# Fitting an antibody to a charged face of a DsrH family protein

A histidine sits in a loop at one edge of this site, the only one in a patch crowded with charged side chains. The target is a DsrH family protein from Methanococcales, and the binder is an antibody Fv. All structures and outcomes here are model predictions, with no experiment behind them.

Target sequence: MTLFILLKSPFECNAIEVMEKLKDGNDGVLLAEDGIYYATTSNMRNKLRELHYKIYAMENDAHARGFETIEETELIDYDTAVDLIMEKYNQVITL

Starting binder: VH: EVQLQQSGTVLARPGASVKMSCEASGYTSTGKQIHWVKQRPGQGLEWIGAINPKSGITSYIQKFKGKAKLTAVTSTTSVYMELSSLTNEDSAVYYCTLFQYSNGDWYWGQGTLVTVSA VL: EIVLTQSPVTLSVTPGDSVSLSCRASRDIVGWLHWFQQTSHESPRLLIKYASTLVSGIPSRFSGSGSGTDFTLSINSVETEDFGMYFCQQDFTSIYTFGGGTKLEIK

Predicted starting complex, target first:
């Protein structure tokens, strides 16, 4: 299980092509900073859904950008992010 | 050891509201989401929603929006669920539960029985 | 919201029989499917996580398989303590759901 962490917006780089090549089973995507826009932009969100990632987003980064909720996305705090990185996923790749 | 202690049995009349509690203790060192699950007698499990007691973020399945309200008190490890406009369909056991990532398992409260009758 | 459909609703067997319980998701959830057991008036317990990973302390007669939309819980040689309710559950999205359950009962 790989957790992909996306920090940059889809306009700065498109990480989805790399993620697709590295996909292995029950992979997740953690959206942080400007990476939030992968789930709030309809064409990028649709690509993530088509590739069947479980989608997480940092609540503070979503809130800072004006989003209280994001469709089909689990909002998490720092403590939960540490649990995902340290306990739940076998590999973590920041893109 | 994580333990979840729930409040006692509630008897209520139709149209009333009830508020029940769930208190986490043990090695719950971070504000983990507390999930709430309904089970009517002889029936299956229904996920109601969850609350992060540290951040106050809640989520609800559509069926329970407006029926259930999850709250937390920041000075304690207690969370609350309030059920409003009670009907006979609300008669059930209500569990609180949390997931601990370090051992990959769920911890369950003992359940709160709610009985709604005229 | 993701609907999980379990079948059969009831399964009547004799101890020693091998059985399979089905869970079907309304959309592709990859392997984000978990199985719970509830025997008697106790709280549910987790048996299988991520479709096929056996939880520590659960007997090896339990196994899980499937991915995408079709999932199976198998019990090889049912024992008397196995009778009860079985539920599948998904956490692929932030809105969790349970299946309606399968009752495993003595014939």
């Amino acid at each position: 299980m790989t957790l992909f962490i996306l920090l940059k917006s889809p306009f700065e780089c498109n990480a989805i092509e790399v993620m697709e090549k590295l996909k292995d089973g029950n992979d997740g995507v953690l959206l942080a900073e400007d990476g939030i826009y992968y789930a709030t932009t309809s064409n990028m969100r649709n690509k993530l859904r088509e590739l069947h990632y479980k989608i997480y987003a940092m609540e503070n980064d979503a809130h800072a950008r004006g989003f209280e909720t994001i469709e089909e996305t689990e909002l998490i705090d720092y403590d939960t992010a540490v649990d995902l990185i340290m306990e739940k996923y076998n590999q973590v790749i920041t893109l | 050891e994580v333990q979840l202690q729930q409040s006692g049995t509630v008897l209520a009349r139709p149209g009333a509201s009830v508020k029940m509690s769930c208190e986490a203790s043990g090695y719950t060192s971070t504000g983990k989401q507390i999930h709430w699950v309904k089970q009517r007698p002889g029936q299956g499990l229904e996920w109601i929603g969850a609350i992060n007691p540290k951040s106050g973020i809640t989520s609800y399945i559509q069926k329970f929006k407006g029926k259930a309200k999850l709250t937390a008190v920041t000075s304690t490890t207690s969370v609350y669920m309030e059920l409003s406009s009670l009907t006979n369909e609300d008669s059930a056991v209500y569990y609180c539960t949390l997931f601990q990532y370090s051992n990959g398992d769920w911890y369950w409260g003992q359940g709160t029985l709610v009985t709604v009758s005229a | 919201e993701i609907v999980l459909t379990q079948s059969p609703v009831t399964l009547s067997v004799t101890p020693g029989d091998s059985v399979s319980l089905s869970c079907r998701a309304s959309r592709d959830i990859v392997g984000w499917l978990h199985w719970f057991q509830q025997t008697s008036h106790e709280s549910p317990r987790l048996l299988i996580k991520y479709a096929s990973t056996l939880v520590s302390g659960i007997p090896s007669r339990f196994s899980g398989s499937g991915s995408g939309t079709d999932f199976t819980l198998s019990i090889n040689s049912v024992e008397t303590e196995d009778f009860g309710m079985y539920f599948c559950q998904q956490d692929f999205t932030s809105i969790y759901t349970f299946g309606g359950g399968t009752k495993l009962e003595i014939k």

Numbering is sequential along each chain, and residues labeled heavy or light belong to the antibody. At the start, the light chain meets that histidine, target H52, along with target N26 and K54. The heavy chain faces the target's acidic E59, D77, D79 and D83. Each trial is compared with the reference, the best design so far.

## The CDR3 loops and their neighbors

Trial 1 combines heavy I57->T/Y101->S with light R27->S, and predicted binding is about unchanged. Heavy T57 hydrogen-bonds to target E59, where isoleucine only packed. Heavy S101 hydrogen-bonds to target D83 but gives up the tyrosine's contact with L84 and K88, while light S27 loses the salt bridge to target E72. Gains and losses may cancel, and the starting design remains the reference.

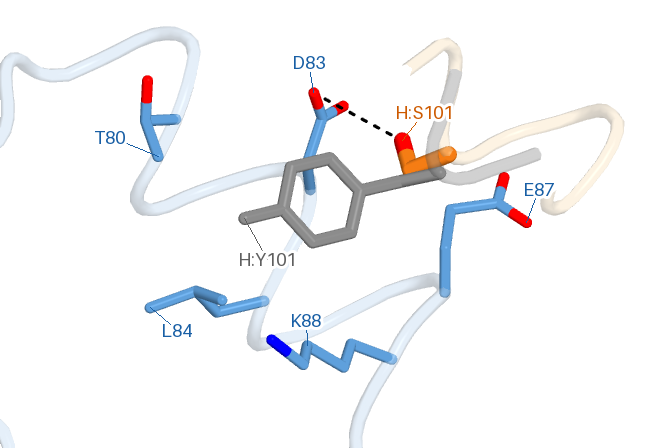
Heavy Y101->S near target D83, L84 and K88, with the old side chain gray, the new one orange and target residues blue. Here and below, any dashes link polar atoms that lie close in one sampled model; a bond that most other predictions lack is treated as absent in the text.

In trial 2, heavy S102->Y with light Y50->S/F92->R is strongly disfavored by the calculation. The old light Y50 lay against target M1 and K88, light F92 against target H52, Y53 and K54, and heavy S102 grazed target E87. Removing both light-chain rings may cost too much packing, but the variant has no reliable pose to inspect.

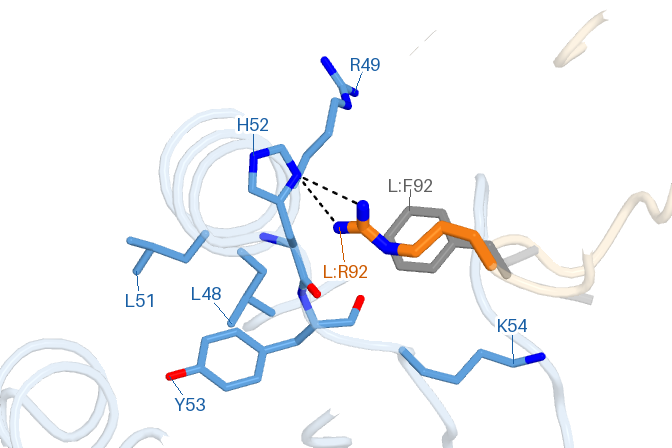
Light F92->R with target R49, H52, Y53 and K54.

Trial 3, light G31->R, is predicted to be harmless but no real help. The hydrogen bond to target N26 survives, as it comes from the backbone, which arginine supplies just as glycine does.

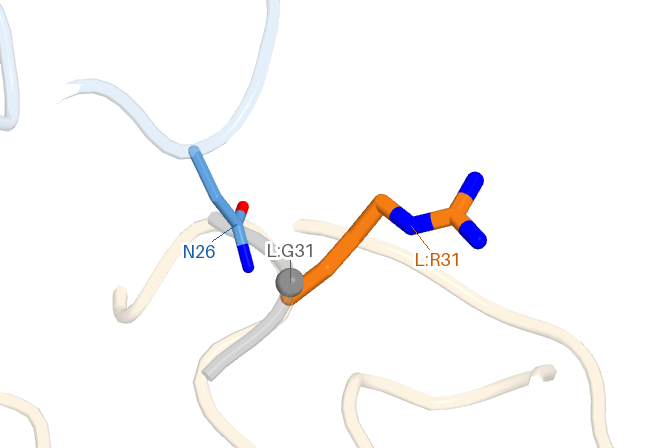
Light G31->R beside target N26.

Trial 4 makes light I95->T, and the predicted effect is positive. Neither side chain touches the target steadily. Next door, however, light Y96 now rests against target E74 and hydrogen-bonds to it, while light D91 loses its salt bridge to target K54. The smaller, more polar threonine may let CDR-L3 settle differently. This becomes the reference.

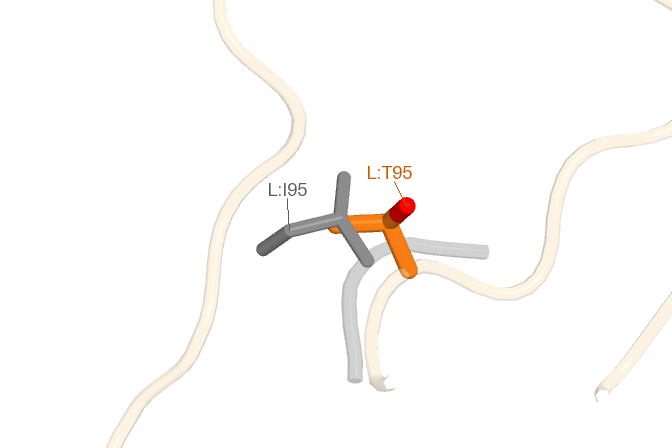
Light I95->T, with no target residue close enough to draw.

With heavy T30->K/F99->H and light F92->H in trial 5, predicted binding is improved. Light H92 trades the phenylalanine's broad packing for a focused contact with target H52, including a hydrogen bond to its backbone that a phenyl ring cannot make. Heavy K30 brings a positive charge just within reach of target D79 and D83, and heavy position 99 stays out of contact. Heavy Y101 also leaves its packing against target D83 and K88 and hydrogen-bonds to E74. The credit cannot be divided, and all three replacements carry forward.

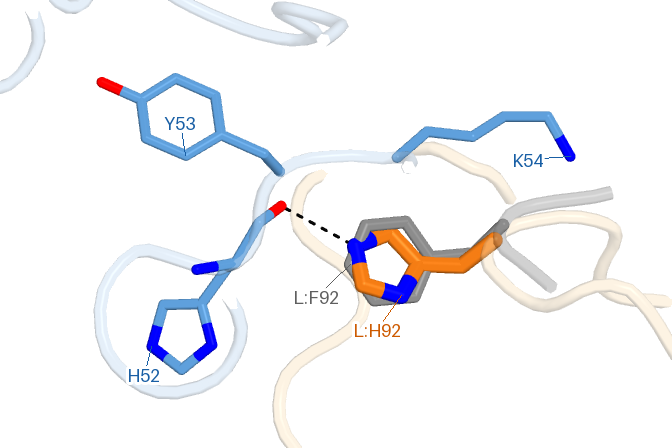
Light F92->H with target H52, Y53 and K54.

## The histidine loop and the strand at E74

Trial 6, light G31->S/H92->E/S94->T, is predicted to be very harmful. Light E92 forms a salt bridge with target R49 but abandons H52. Light T94 lies against target E72 and T73 instead of E74, and light S31 keeps the backbone bond to target N26. Across the interface, heavy N52 and S55 let go of target D77. One new ion pair apparently cannot pay for these losses.

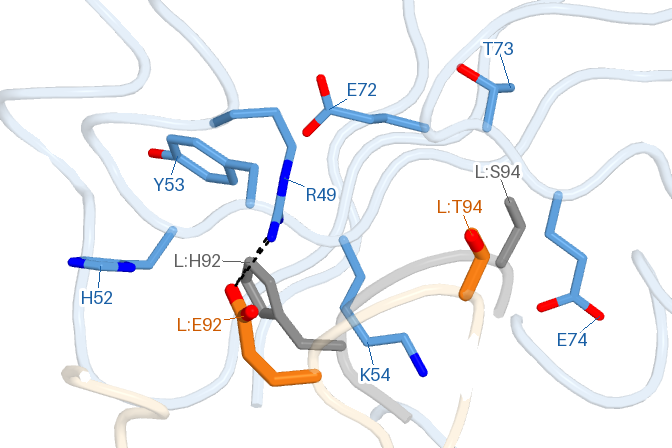
Light H92->E/S94->T with target R49, H52, E72, T73 and E74.

For trial 7, heavy S55->N with light G31->L/Y96->F, the predicted effect is negative. Light F96 still touches target E74 but lacks the hydroxyl that bonded to it. Light L31 exchanges the backbone bond to target N26 for contact with H52, and heavy N55 loses target D77. The whole pose shifts, taking heavy I57 off target E59, L75 and I76, so blame is hard to place.

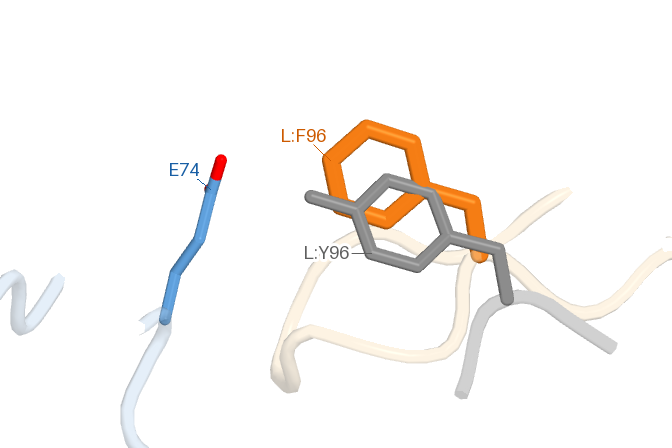
Light Y96->F near target E74, with the old binder laid onto the new pose.

Trial 8 brings heavy K32->I/Y101->F and light V30->T, a set favored by the calculation. Heavy F101 loses the tyrosine's hydrogen bonds to target E74 and K88, keeps its packing on E74, T80 and L84, and adds Y56. Heavy Q33 picks up a hydrogen bond to target E74, so the carboxylate gains a replacement partner. Light T30, similar in shape to valine, uses its hydroxyl to bond to target N26. Heavy K32 had already lost its starting salt bridge to target D83, and I32 only brushes T80. The set becomes the reference.

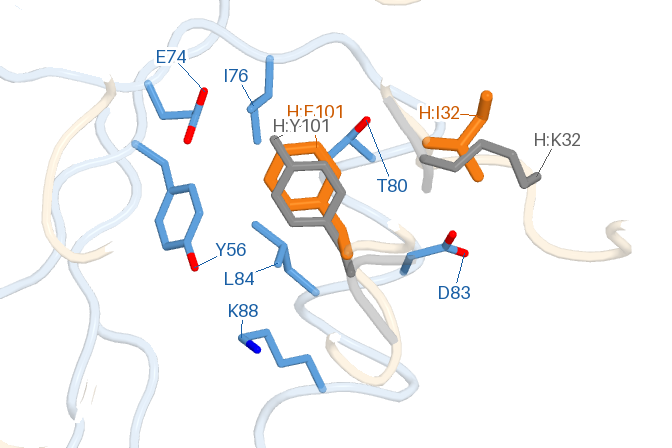
Heavy K32->I/Y101->F with target Y56, E74, T80 and L84.

## The rim and the central ring

Trial 9 is heavy S29->N, which leaves predicted binding essentially unchanged. Serine grazed target D83, and the longer asparagine hydrogen-bonds to E87. Such a bond may be worth little if water serves the glutamate equally well.

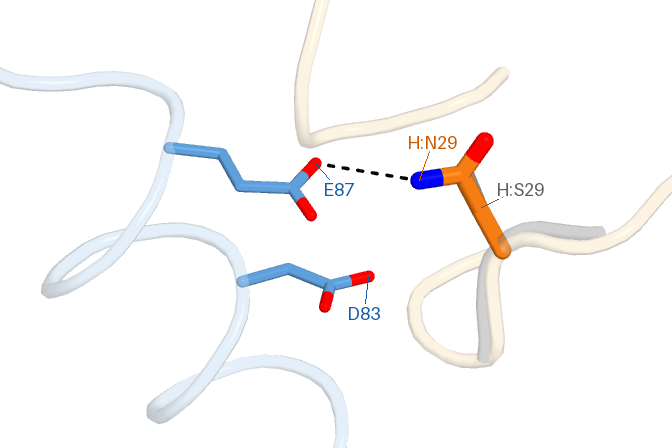
Heavy S29->N with target D83 and E87.

Light R27->K/G31->A/Y96->W makes up trial 10, and predicted binding is sharply reduced. Light K27 retains the charge but neither the arginine's salt bridge to target E72 nor its contact with R49. Light A31 keeps the backbone bond to target N26. The bulkier light W96 loses target E74, as do heavy Q33 and F101, and F101 moves from target Y56 toward D83 and K88. The breakup around E74 is a plausible cause, although light D91 regains its salt bridge to target K54.

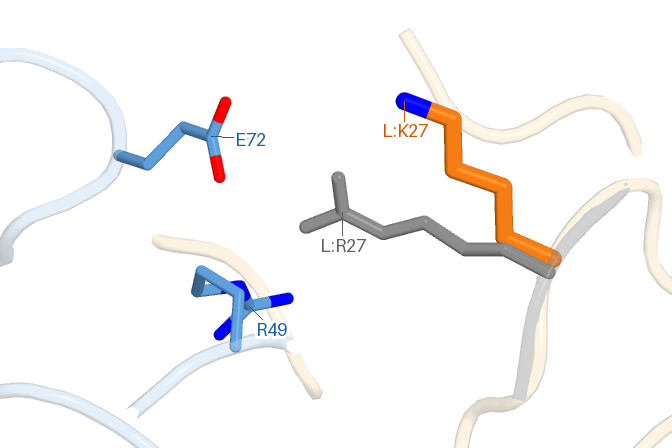
Light R27->K with target R49 and E72.

The calculation disfavors trial 11, heavy S55->E/F101->M with light D91->S. Heavy E55 places a negative charge near target E59 and D77, where serine was neutral. Flexible heavy M101 keeps only target T80 of the surface the ring covered. Light S91 preserves its backbone bond to target K54, but light T93 loses its own, and light D28 loses its hydrogen bond to target H52. Repulsion and thinner packing probably both contribute.

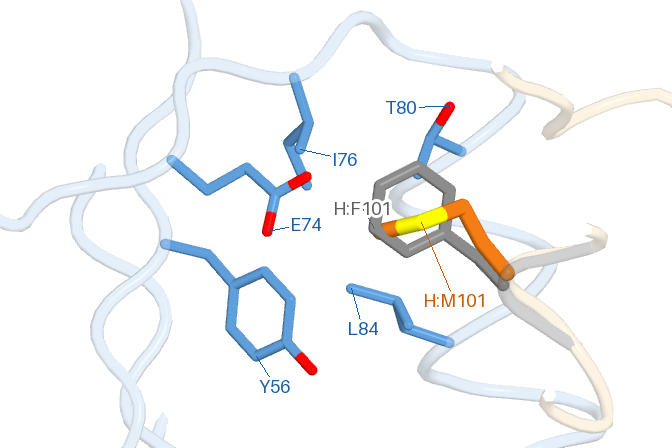
Heavy F101->M with target Y56, E74, T80 and L84.

Trial 12, light T53->E, has a roughly neutral predicted effect. Neither residue makes lasting contact with the target, which may be why an added negative charge is tolerated here.

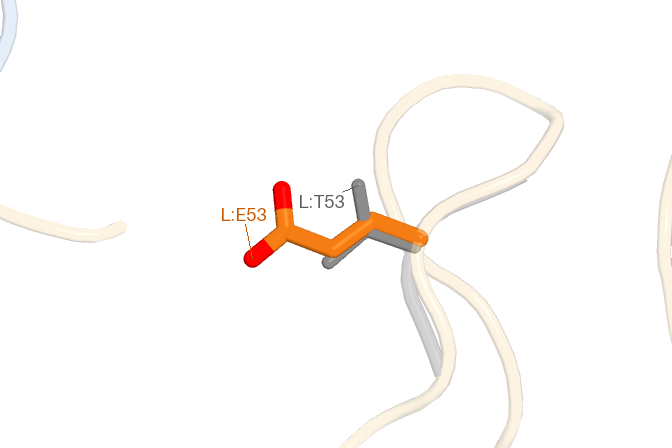
Light T53->E, with no target residue near enough to show.

## CDR-H2 and the flanking loops

In trial 13, heavy K54->F with light W32->S/S94->Y is predicted to be harmful. Heavy F54 forfeits the salt bridge to target D79, and light S32 cannot replace the tryptophan's packing against target N26, K54 and K88. Light Y94 extends its contact from target E74 to E72 and T73, but that seems a poor exchange, especially as hydrogen bonds to target H52, K54 and K88 also disappear.

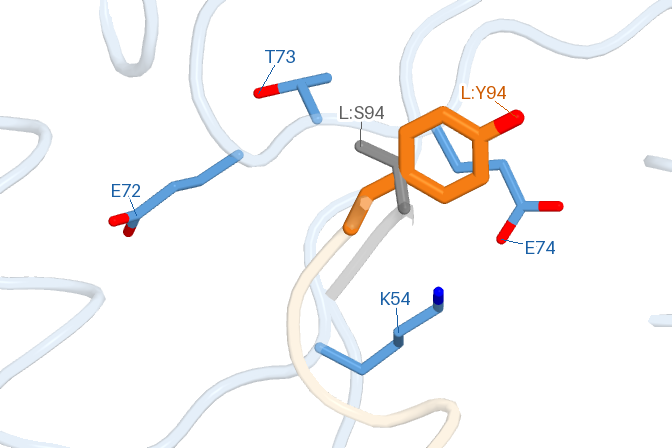
Light S94->Y with target K54, E72, T73 and E74.

Heavy I57->S, trial 14, makes little difference to predicted binding. Isoleucine lay across target E59, L75, I76 and D77. Serine instead hydrogen-bonds to E59, and heavy S55 leaves target D77 to do the same. Polar contacts appear able to stand in for packing here.

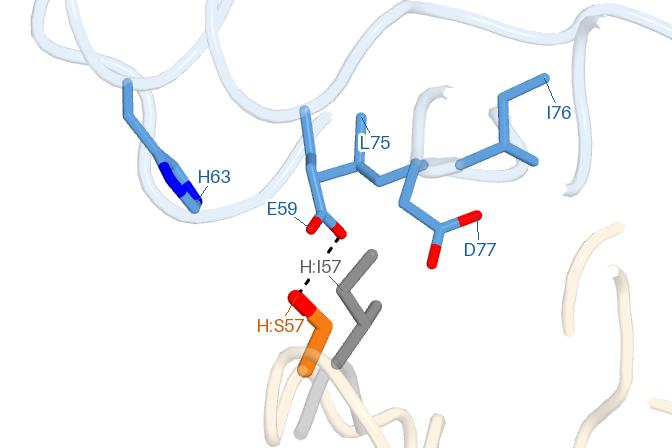
Heavy I57->S with target E59, L75, I76 and D77.

Trial 15 tries heavy Q33->N/N52->Y/I57->W, and predicted binding is reduced. Heavy N33 retains the bond to target E74. Heavy Y52 bonds to E74 as well, giving up the asparagine's link to target D77. Heavy W57 reaches the backbone of target E68 and touches E74 and L75, but leaves E59, I76 and D77. The two large rings may crowd this area, since heavy F101 also loses target Y56.

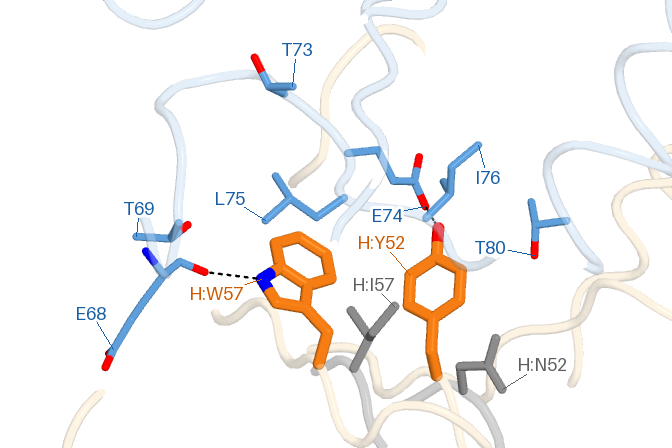
Heavy N52->Y/I57->W with target E68, E74, L75, I76 and T80.

## CDR-H1 and the acidic helix

For heavy K30->P/I32->K with light T93->V, trial 16, the predicted effect is strongly negative. Heavy K32 forms a salt bridge with target D83, but heavy P30 only skims target D79, and heavy G31 between them loses its backbone bond to D83, perhaps because proline constrains the loop. Light V93 touches target E72 and drops the backbone bond to K54. Heavy Q33 and F101 also part from target E74 and Y56, respectively.

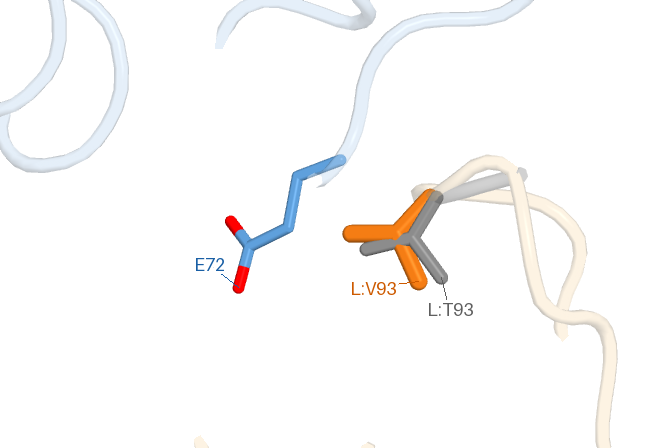
Light T93->V beside target E72.

Trial 17, heavy S29->N/K30->R/S102->K, is predicted to be harmless, with no clear gain. Heavy K102 adds a salt bridge to target E87 while keeping the serine's contacts. Heavy R30 rests on target D79 as lysine did, and heavy N29 only grazes target D83 this time. Again, a polar bond to E87 brings no evident reward.

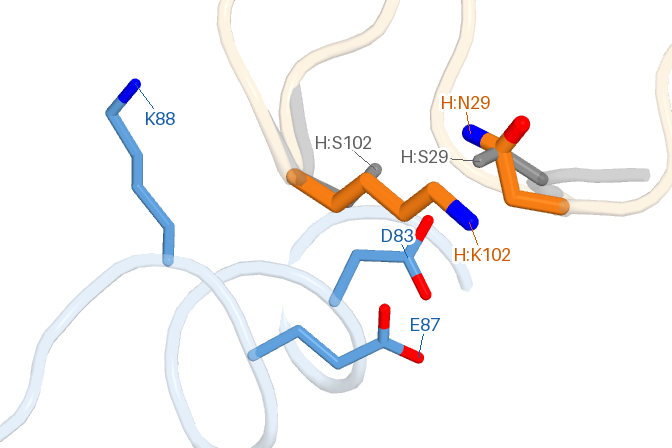
Heavy S29->N/S102->K with target D83, E87 and K88.

## What this surface asks for

The best design is the trial 8 reference, carrying heavy T30->K/K32->I/F99->H/Y101->F and light V30->T/F92->H/I95->T. Its predicted binding is far better than the start's, and its interface is modelled with confidence.

Final binder: VH: EVQLQQSGTVLARPGASVKMSCEASGYTSKGIQIHWVKQRPGQGLEWIGAINPKSGITSYIQKFKGKAKLTAVTSTTSVYMELSSLTNEDSAVYYCTLHQFSNGDWYWGQGTLVTVSA VL: EIVLTQSPVTLSVTPGDSVSLSCRASRDITGWLHWFQQTSHESPRLLIKYASTLVSGIPSRFSGSGSGTDFTLSINSVETEDFGMYFCQQDHTSTYTFGGGTKLEIK

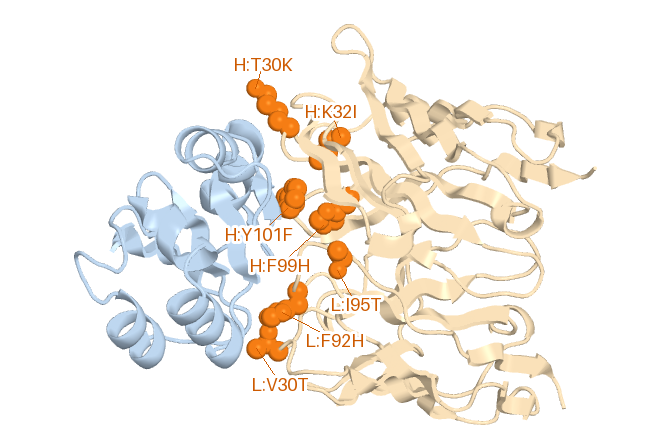
The whole final complex, with the target pale blue, the binder pale orange and side chains that differ from the start as orange spheres.

The predictions favor surrounding target E74 with neutral hydrogen-bond donors, light Y96 and heavy Q33, beside an aromatic ring at heavy 101 that covers target Y56, T80 and L84. At the target's H52 and N26 loops, they favor modest polar side chains at light 28, 30 and 92. Light W32 provides broad packing, while the backbones of light 91 and 93 hold target K54. On the acidic side, the favored arrangement has heavy N52 at target D77, positive residues at heavy 30 and 54 near D79, and a small neutral residue at heavy 55. Most of these preferences come from combined replacements, so they describe the arrangement better than any single residue.

Light 31 tolerates arginine, light 53 glutamate, and heavy 57 serine. Combinations that put an acid at heavy 55 or light 92, proline at heavy 30, or large rings at heavy 52 and 57 are disfavored, as are those that strip the light chain's aromatic contacts or loosen the group around target E74. In these predictions, a new salt bridge does not make up for disturbing that network.